User: The target is a Clp R domain-containing protein from Arthrobacter.

Target sequence: MFERFAPSARETVTSAVHEAQIRGDRRIGTDHLFIGMLHDQEIVDALGVTLRHALDVDADLDSTALRAIGLNISGAASAWSTPPRMSRTAFSTGAKNVMRSALATAVASHSGTIKVHHIAVALLRLKAPDPAAALAAGLGIDATEAIAKLTRSEAA

Starting minibinder sequence: MSAKFKKILDKLMDVLLDKWAIYLAESNSSDDDDDDDDDDDEYEEAGLSAESMMDIYMDIPAKGDIEALKKMLKKFSKTDPEIKELYEELLQ

Predicted starting complex, target first:
């Protein structure tokens, strides 16, 4: 088990991998990490959103993107698309950058572990057109206010 | 820390994250009903090794310890071609 990841930070990553796998996505993106961190109640409270709400917004963003390119697939495609057994699961470049930023923050604050709020701050700093930034915008999150809340909590 | 040391650390993190993702994806999809009486499994050991390597990796940036990085890369290069490439790059 990763001793350097607090339980909730490890759960964030495990849930992100699971979400990508269910969707048949080839890469674990920043949107998957964003959804994964919402399994932690302190993150939910700081952001003022729920896991269910984020999943609904993310599904709407996917449907809107598919309609924009002329594909109108809702639900039925997932029933017909068996996930390929040969697909390799890997983090996107953005998700790797988020994990590196979380590590750097933990080291700078002299934390012995990477905590979920280190990951959350890294995600909230992302800008459009990043998938996590699109999800945060769709949820109506004030990223500056949320970061201030999470950073103040750690400083105490 | 030299630019080469940091470049190799960053590449190692990328490799370990990808191996960790594969390990977690296999664990989640499971077949936990186990036929796990076999012991031919270098692939499963590679997944568990990725988590162990991540624990070791997490100490290296804080200490700037190039000798720990060399030791880790040398150890795991014997069984992992991606790690072997990083080790050879570090020795250049």
């Amino acid at each position: 088990m990763f001793e350097r990841f607090a339980p909730s930070a490890r759960e964030t990553v495990t849930s992100a991998v699971h979400e990508a796998q269910i969707r048949g996505d080839r890469r674990i993106g920043t949107d998957h990490l964003f959804i994964g961190m919402l399994h932690d109640q302190e993150i939910v409270d700081a952001l003022g959103v729920t896991l269910r709400h984020a999943l609904d917004v993310d599904a709407d963003l996917d449907s809107t993107a598919l309609r924009a390119i002329g594909l109108n697939i809702s639900g039925a495609a997932s029933a017909w698309s068996t996930p390929p057994r040969m697909s390799r699961t890997a983090f996107s470049t953005g998700a790797k950058n988020v994990m590196r930023s979380a590590l750097a923050t933990a080291v700078a604050s002299h934390s012995g572990t990477i905590k979920v709020h280190h990951i959350a701050v890294a995600l909230l700093r992302l800008k459009a057109p990043d998938p996590a930034a699109a999800l945060a915008a769709g949820l109506g999150i004030d990223a500056t206010e949320a970061i201030a809340k999470l950073t103040r909590s750690e400083a105490a | 820390m030299s630019a080469k040391f940091k470049k190799i650390l960053d590449k190692l993190m990328d490799v370990l994250l990808d191996k960790w993702a594969i390990y977690l994806a296999e664990s989640n999809s499971s077949d936990d009903d186990d036929d796990d009486d076999d012991d031919d499994d270098e692939y499963e050991e590679a997944g568990l090794s990725a988590e162990s390597m991540m624990d070791i990796y997490m100490d290296i940036p804080a200490k700037g310890d190039i000798e720990a990085l060399k030791k880790m890369l040398k150890k795991f290069s014997k069984t992992d071609p991606e790690i072997k490439e990083l080790y050879e790059e570090l020795l250049q």

All structures and binding effects here are predicted by computation, not measured.

Round 1 makes the binder substitution p.Ala21Phe. What happens?

Model: Ala21, in the binder's helix 1, rests against target Phe91. The substitution is disfavored by the calculation. No reliable bound arrangement emerges, possibly because a phenyl ring is too large for this space. The starting design remains the reference, the best so far.

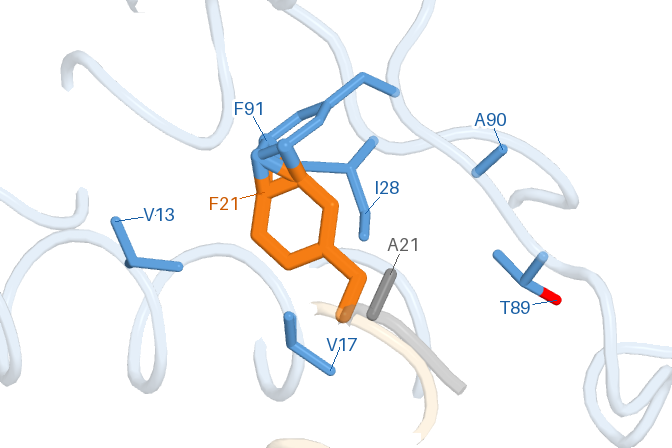
p.Ala21Phe is shown with the old side chain in gray, the new one in orange and target residues, including Val17 and Phe91, in blue. These views use one predicted model apiece and draw its polar contacts as dashes; the text goes by what most predictions agree on, which may be fewer bonds.

User: Round 2 combines p.Leu17Arg and p.Glu51Asp. How do they fare?

Model: Leu17 in helix 1 contacts target Phe91, Lys96 and Met99, while Glu51 in helix 3 touches target Phe2 and forms a salt bridge with Arg10. The pair is predicted to destabilize the complex, and the binder cannot be placed with confidence. Burying a charge at position 17 may be costly, but the two effects are not separated.

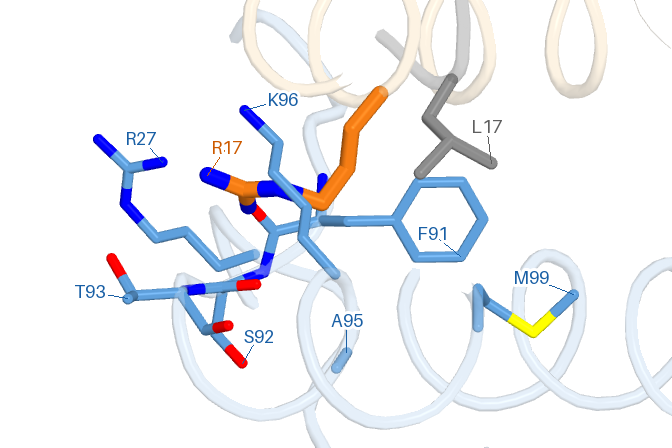
p.Leu17Arg is overlaid on the earlier design's pose, near target Phe91, Lys96 and Met99.

User: What about p.Met58Tyr in round 3?

Model: Met58 in helix 3 lies against target Arg4, Leu103 and Ile114. Tyrosine is favored by the calculation, and this design becomes the reference. It keeps those contacts, adds target Ala106, Val107, Gly112 and Thr113, and hydrogen-bonds to the Gly112 backbone. The ring probably fills the site better while its hydroxyl finds a polar partner.

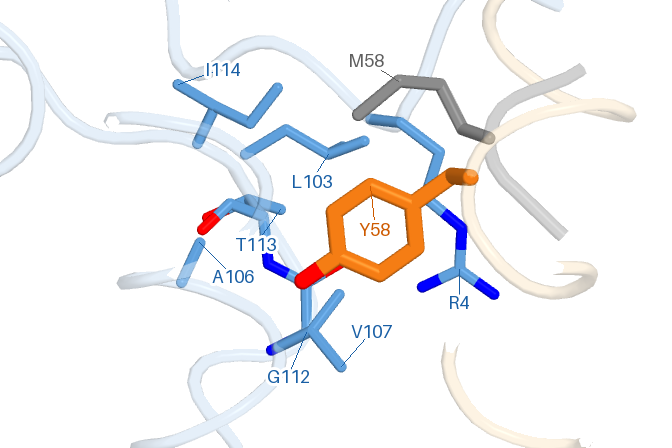
p.Met58Tyr appears among target Arg4, Leu103, Val107, Gly112 and Ile114.

User: Round 4 is p.Ala62Phe. What does it do?

Model: Ala62 in helix 3 touches target Val107. The change is computed to be unfavorable. Phenylalanine still reaches only Val107, and binder Tyr58 loses its packing against target Gly112 and Thr113, suggesting that the added bulk disturbs a neighbor.

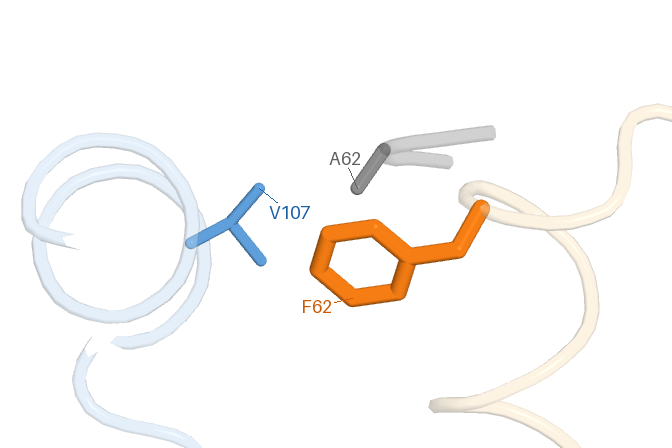
p.Ala62Phe is drawn beside target Val107.

User: And round 5, p.Asp18Ala with p.Asn28Leu?

Model: Both lie in helix 1, where Asp18 forms a salt bridge with target Lys96 and Asn28 hydrogen-bonds to target Gln21. The calculation strongly disfavors the pair and gives no dependable binding geometry. Losing two polar links at once may explain this.

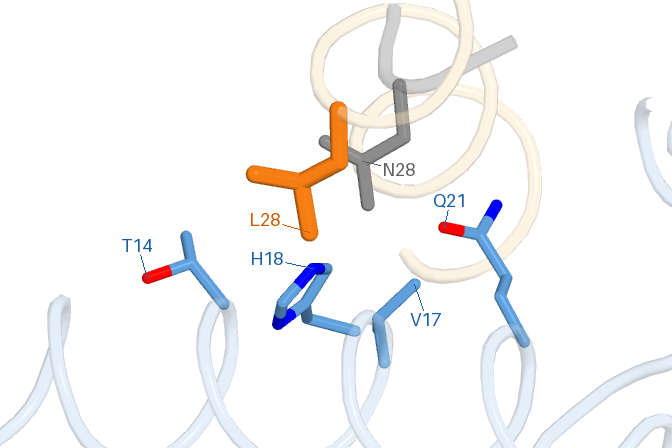
p.Asn28Leu is shown with target Thr14, Val17, His18 and Gln21.

User: How does p.Trp20Tyr do in round 6?

Model: Trp20 in helix 1 nestles against target Phe2, Phe5 and Val13. Tyrosine is predicted to destabilize the complex. It retains Phe2 and Val13 but loses Phe5, so the smaller ring probably covers this hydrophobic patch less well.

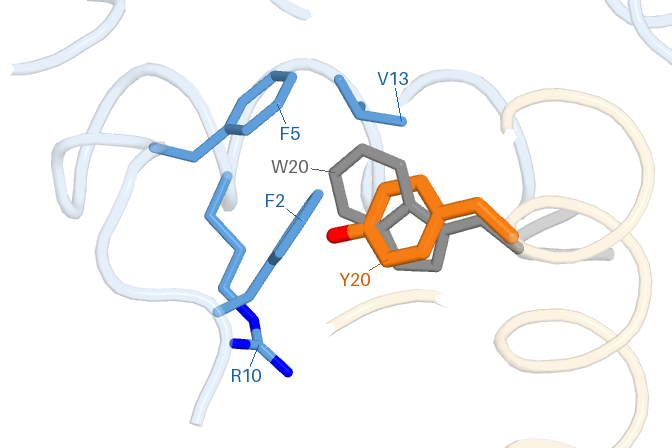
p.Trp20Tyr faces target Phe2, Phe5, Arg10 and Val13.

User: Round 7 brings p.Pro61Tyr. What follows?

Model: Pro61 in helix 3 only grazes target Leu103. This substitution is computed to be strongly favorable and joins Tyr58 in the reference. Tyr61 contacts target Leu103, Ala104 and Val107, and binder Met13 now reaches Leu103 too. The ring likely buries more nonpolar surface, and replacing proline may also steady the helix.

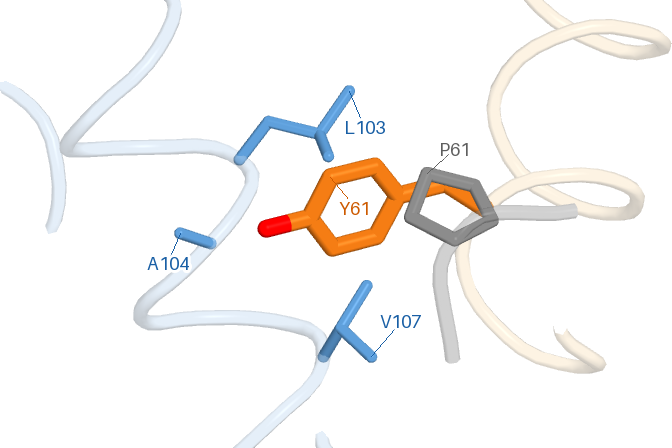
p.Pro61Tyr is seen with target Leu103, Ala104 and Val107.

User: What of p.Glu51Tyr in round 8?

Model: In the current reference, Glu51 touches target Phe2. The calculation disfavors tyrosine here. It too contacts only Phe2, so it may give up a useful charge without gaining a partner.

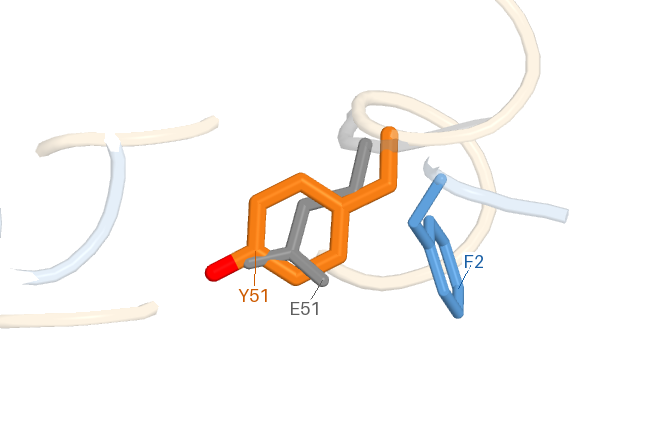
p.Glu51Tyr appears next to target Phe2.

User: Round 9 is p.Ile22Asp. What is predicted?

Model: Ile22 in helix 1 just brushes target Thr89. The computed effect is about neutral, so the reference stays. Aspartate only skims target Arg88 and Thr89, as expected at an interface edge. Elsewhere, binder Asp10 gains a salt bridge to target Arg100 and binder Asn28 leans on target Gln21, without evident benefit.

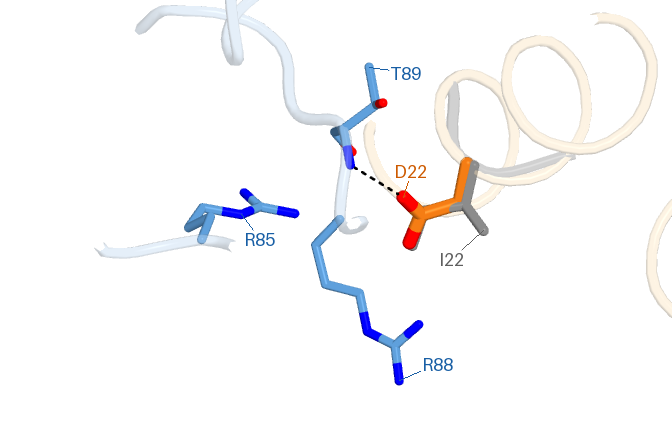
p.Ile22Asp is drawn with target Arg85, Arg88 and Thr89.

User: Round 10 pairs p.Met13Phe with p.Asn28Leu. How does that compare?

Model: Met13 in helix 1 contacts target Arg100 and Leu103, and Asn28 hydrogen-bonds to target Gln21. Predicted stability is essentially unchanged, and neither is kept. Phe13 adds target Met99, while Leu28 trades the hydrogen bond for packing against target His18 and Gln21. The effects could be small or could cancel. Since Leu28 is tolerated here, losing Asp18 looks like the likelier problem in round 5.

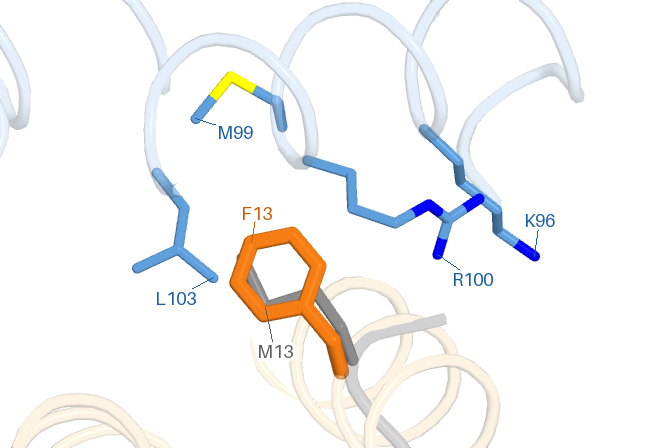
p.Met13Phe sits among target Lys96, Met99, Arg100 and Leu103.

User: What does p.Glu51Asp do alone, in round 11?

Model: Glu51 still rests on target Phe2. Shortening it is predicted to destabilize the complex. Asp51 touches target Met1 and Phe2, and binder Asp55 gains contact with target Glu3, so the contacts do not explain the result. Taken with round 8, it hints that both length and charge matter.

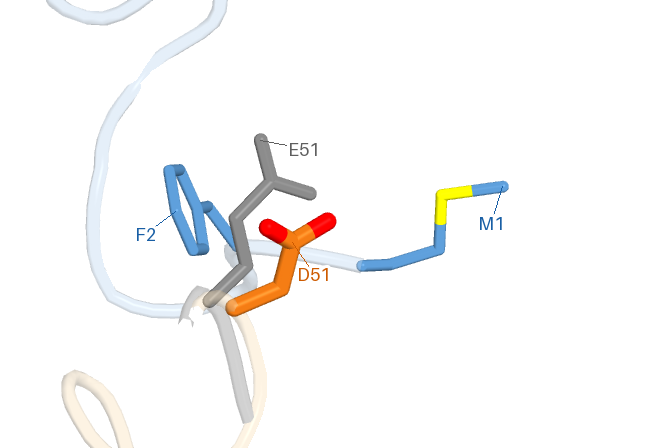
p.Glu51Asp is shown beside target Met1 and Phe2.

User: And p.Asp10Val in round 12?

Model: Asp10 in helix 1 lies against target Arg100. The calculation has no clear preference, so aspartate stays. Valine touches the same arginine, suggesting that a charge here is not essential.

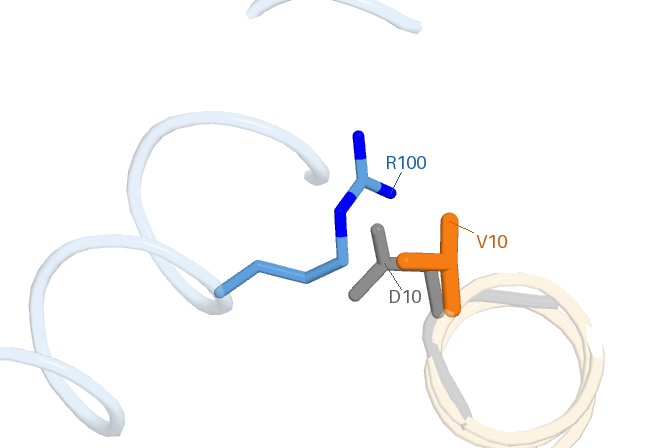
p.Asp10Val appears with target Arg100.

User: Round 13 combines p.Leu17Arg and p.Tyr58His. What is the result?

Model: Leu17 contacts target Phe91, Lys96 and Met99. Tyr58 spans target Arg4, Leu103, Val107 and Gly112 through Ile114, with its hydrogen bond to Gly112. The pair is computed to be strongly unfavorable, and the binder's placement becomes uncertain. Both substitutions plausibly weaken nonpolar packing. Arg17 also featured in round 2, but neither round isolates it.

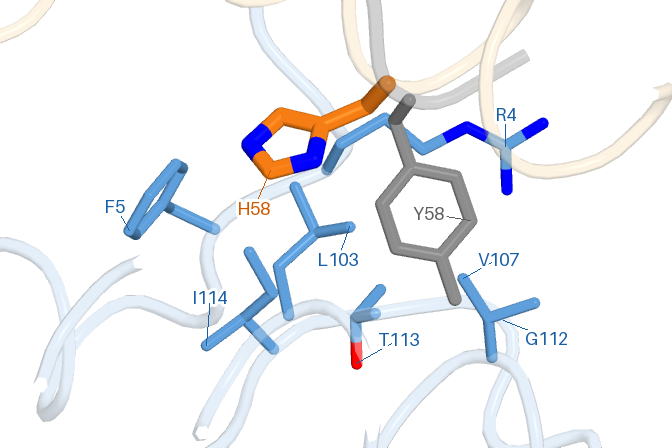
p.Tyr58His is superimposed on the earlier design's pose, near target Arg4, Leu103, Gly112 and Ile114.

User: How about p.Ala21Val with p.Tyr57Val in round 14?

Model: Ala21 touches target Thr89 and Phe91, and Tyr57 in helix 3 touches target Leu103. The pair is computed to be roughly neutral and is not carried forward. Val21 reaches target Val17, Ile28, Ala90 and Phe91, while binder Met13 and Met54 gain target Phe5 and Phe2, respectively. However, Val57 has no lasting contact, and binder Tyr61 loses target Ala104 and Val107. Gains may offset losses, and position 21 seems to accommodate valine more readily than phenylalanine.

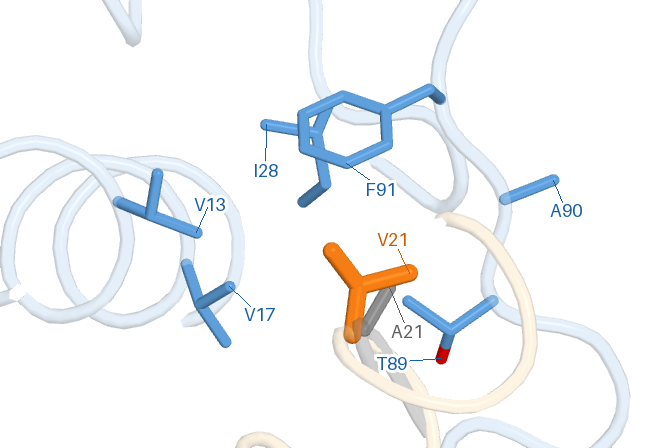
p.Ala21Val is seen among target Val17, Ile28, Ala90 and Phe91.

User: Round 15 is p.Ala25Gln. What happens there?

Model: Ala25 in helix 1 touches target Thr89, and its backbone hydrogen-bonds to target Gln21. Glutamine is neither favored nor disfavored by the calculation, so the reference holds. It contacts target Val17, Gln21 and Thr89 and hydrogen-bonds to the Thr89 backbone. Meanwhile, binder Asp18 loses its contact with target Ala90 and its bond to the Phe91 backbone, perhaps an even trade.

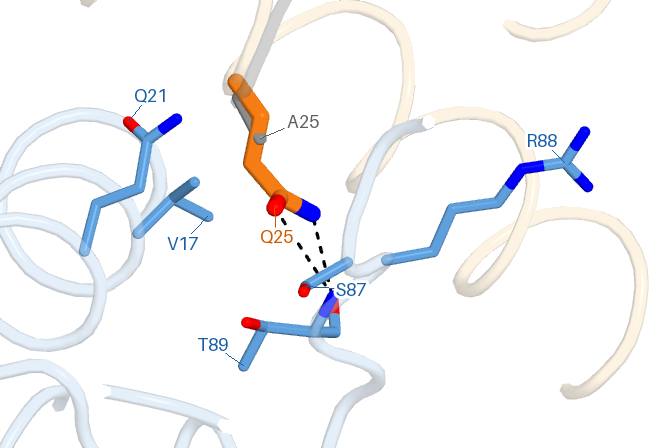
p.Ala25Gln is drawn near target Val17, Gln21 and Thr89.

User: Round 16 pairs p.Met13Phe with p.Met54Leu. How do they do?

Model: Met13 lies against target Arg100 and Leu103, and Met54 in helix 3 against target Phe5. Together the substitutions are predicted to stabilize the complex, and both enter the reference. Phe13 adds target Met99, Leu54 adds target Phe2, and binder Asp10 gains a salt bridge to target Arg100. Fuller hydrophobic packing is a likely reason, though neither substitution can be credited alone.

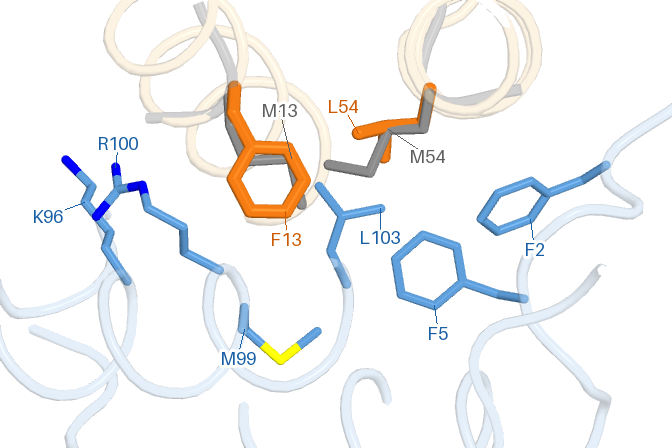
p.Met13Phe and p.Met54Leu are shown with target Phe2, Phe5, Met99, Arg100 and Leu103.

User: Round 17 applies p.Ile22Asp to this reference. What is the effect?

Model: Ile22 again makes only glancing contact with target Thr89. Predicted stability is about the same, and isoleucine stays. Asp22 hydrogen-bonds to the Thr89 backbone, but such a peripheral bond may merely replace one with water.

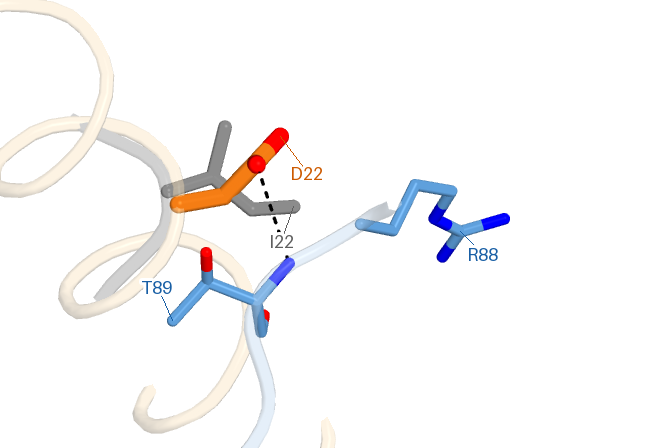
p.Ile22Asp appears beside target Arg88 and Thr89.

User: Which design is best overall?

Model: The round 16 design, carrying p.Met13Phe, p.Met54Leu, p.Met58Tyr and p.Pro61Tyr. The calculation strongly favors it over the start, and its interface is predicted with confidence.

Its sequence is: MSAKFKKILDKLFDVLLDKWAIYLAESNSSDDDDDDDDDDDEYEEAGLSAESMLDIYYDIYAKGDIEALKKMLKKFSKTDPEIKELYEELLQ

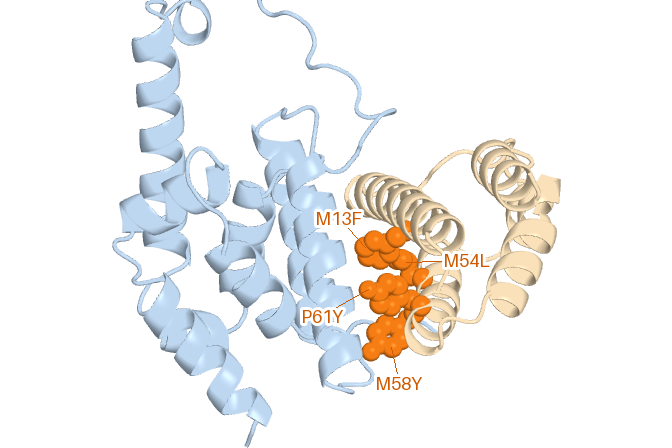
The whole final complex shows the target in pale blue and the binder in pale orange, with side chains that differ from the start as orange spheres.

User: What does this target want from a binder?

Model: The predictions favor two helices that cover its hydrophobic patches. The clearest gains come from binder Tyr58 and Tyr61 around target Leu103 and Val107, with Tyr58 also bonding to the Gly112 backbone. Binder Trp20 supplies a large ring, and Leu54 a nonpolar chain, against target Phe2 and Phe5. Binder Phe13 and Leu17 bring hydrophobic side chains to target Met99 and its neighbors.

Around this core, the favored design pairs acids with the target's basic residues: binder Asp18 with Lys96, Asp14 and the replaceable Asp10 with Arg100, and Asp59 with Arg4. Glutamate is preferred at binder position 51, while the extra hydrogen bonds at 22 and 25 bring no predicted gain.

The predictions argue against phenylalanine's bulk at binder positions 21 and 62 and against a smaller ring at 20. Less certainly, since the evidence comes from paired substitutions, they also disfavor arginine at 17, histidine at 58 and removing the acid at 18.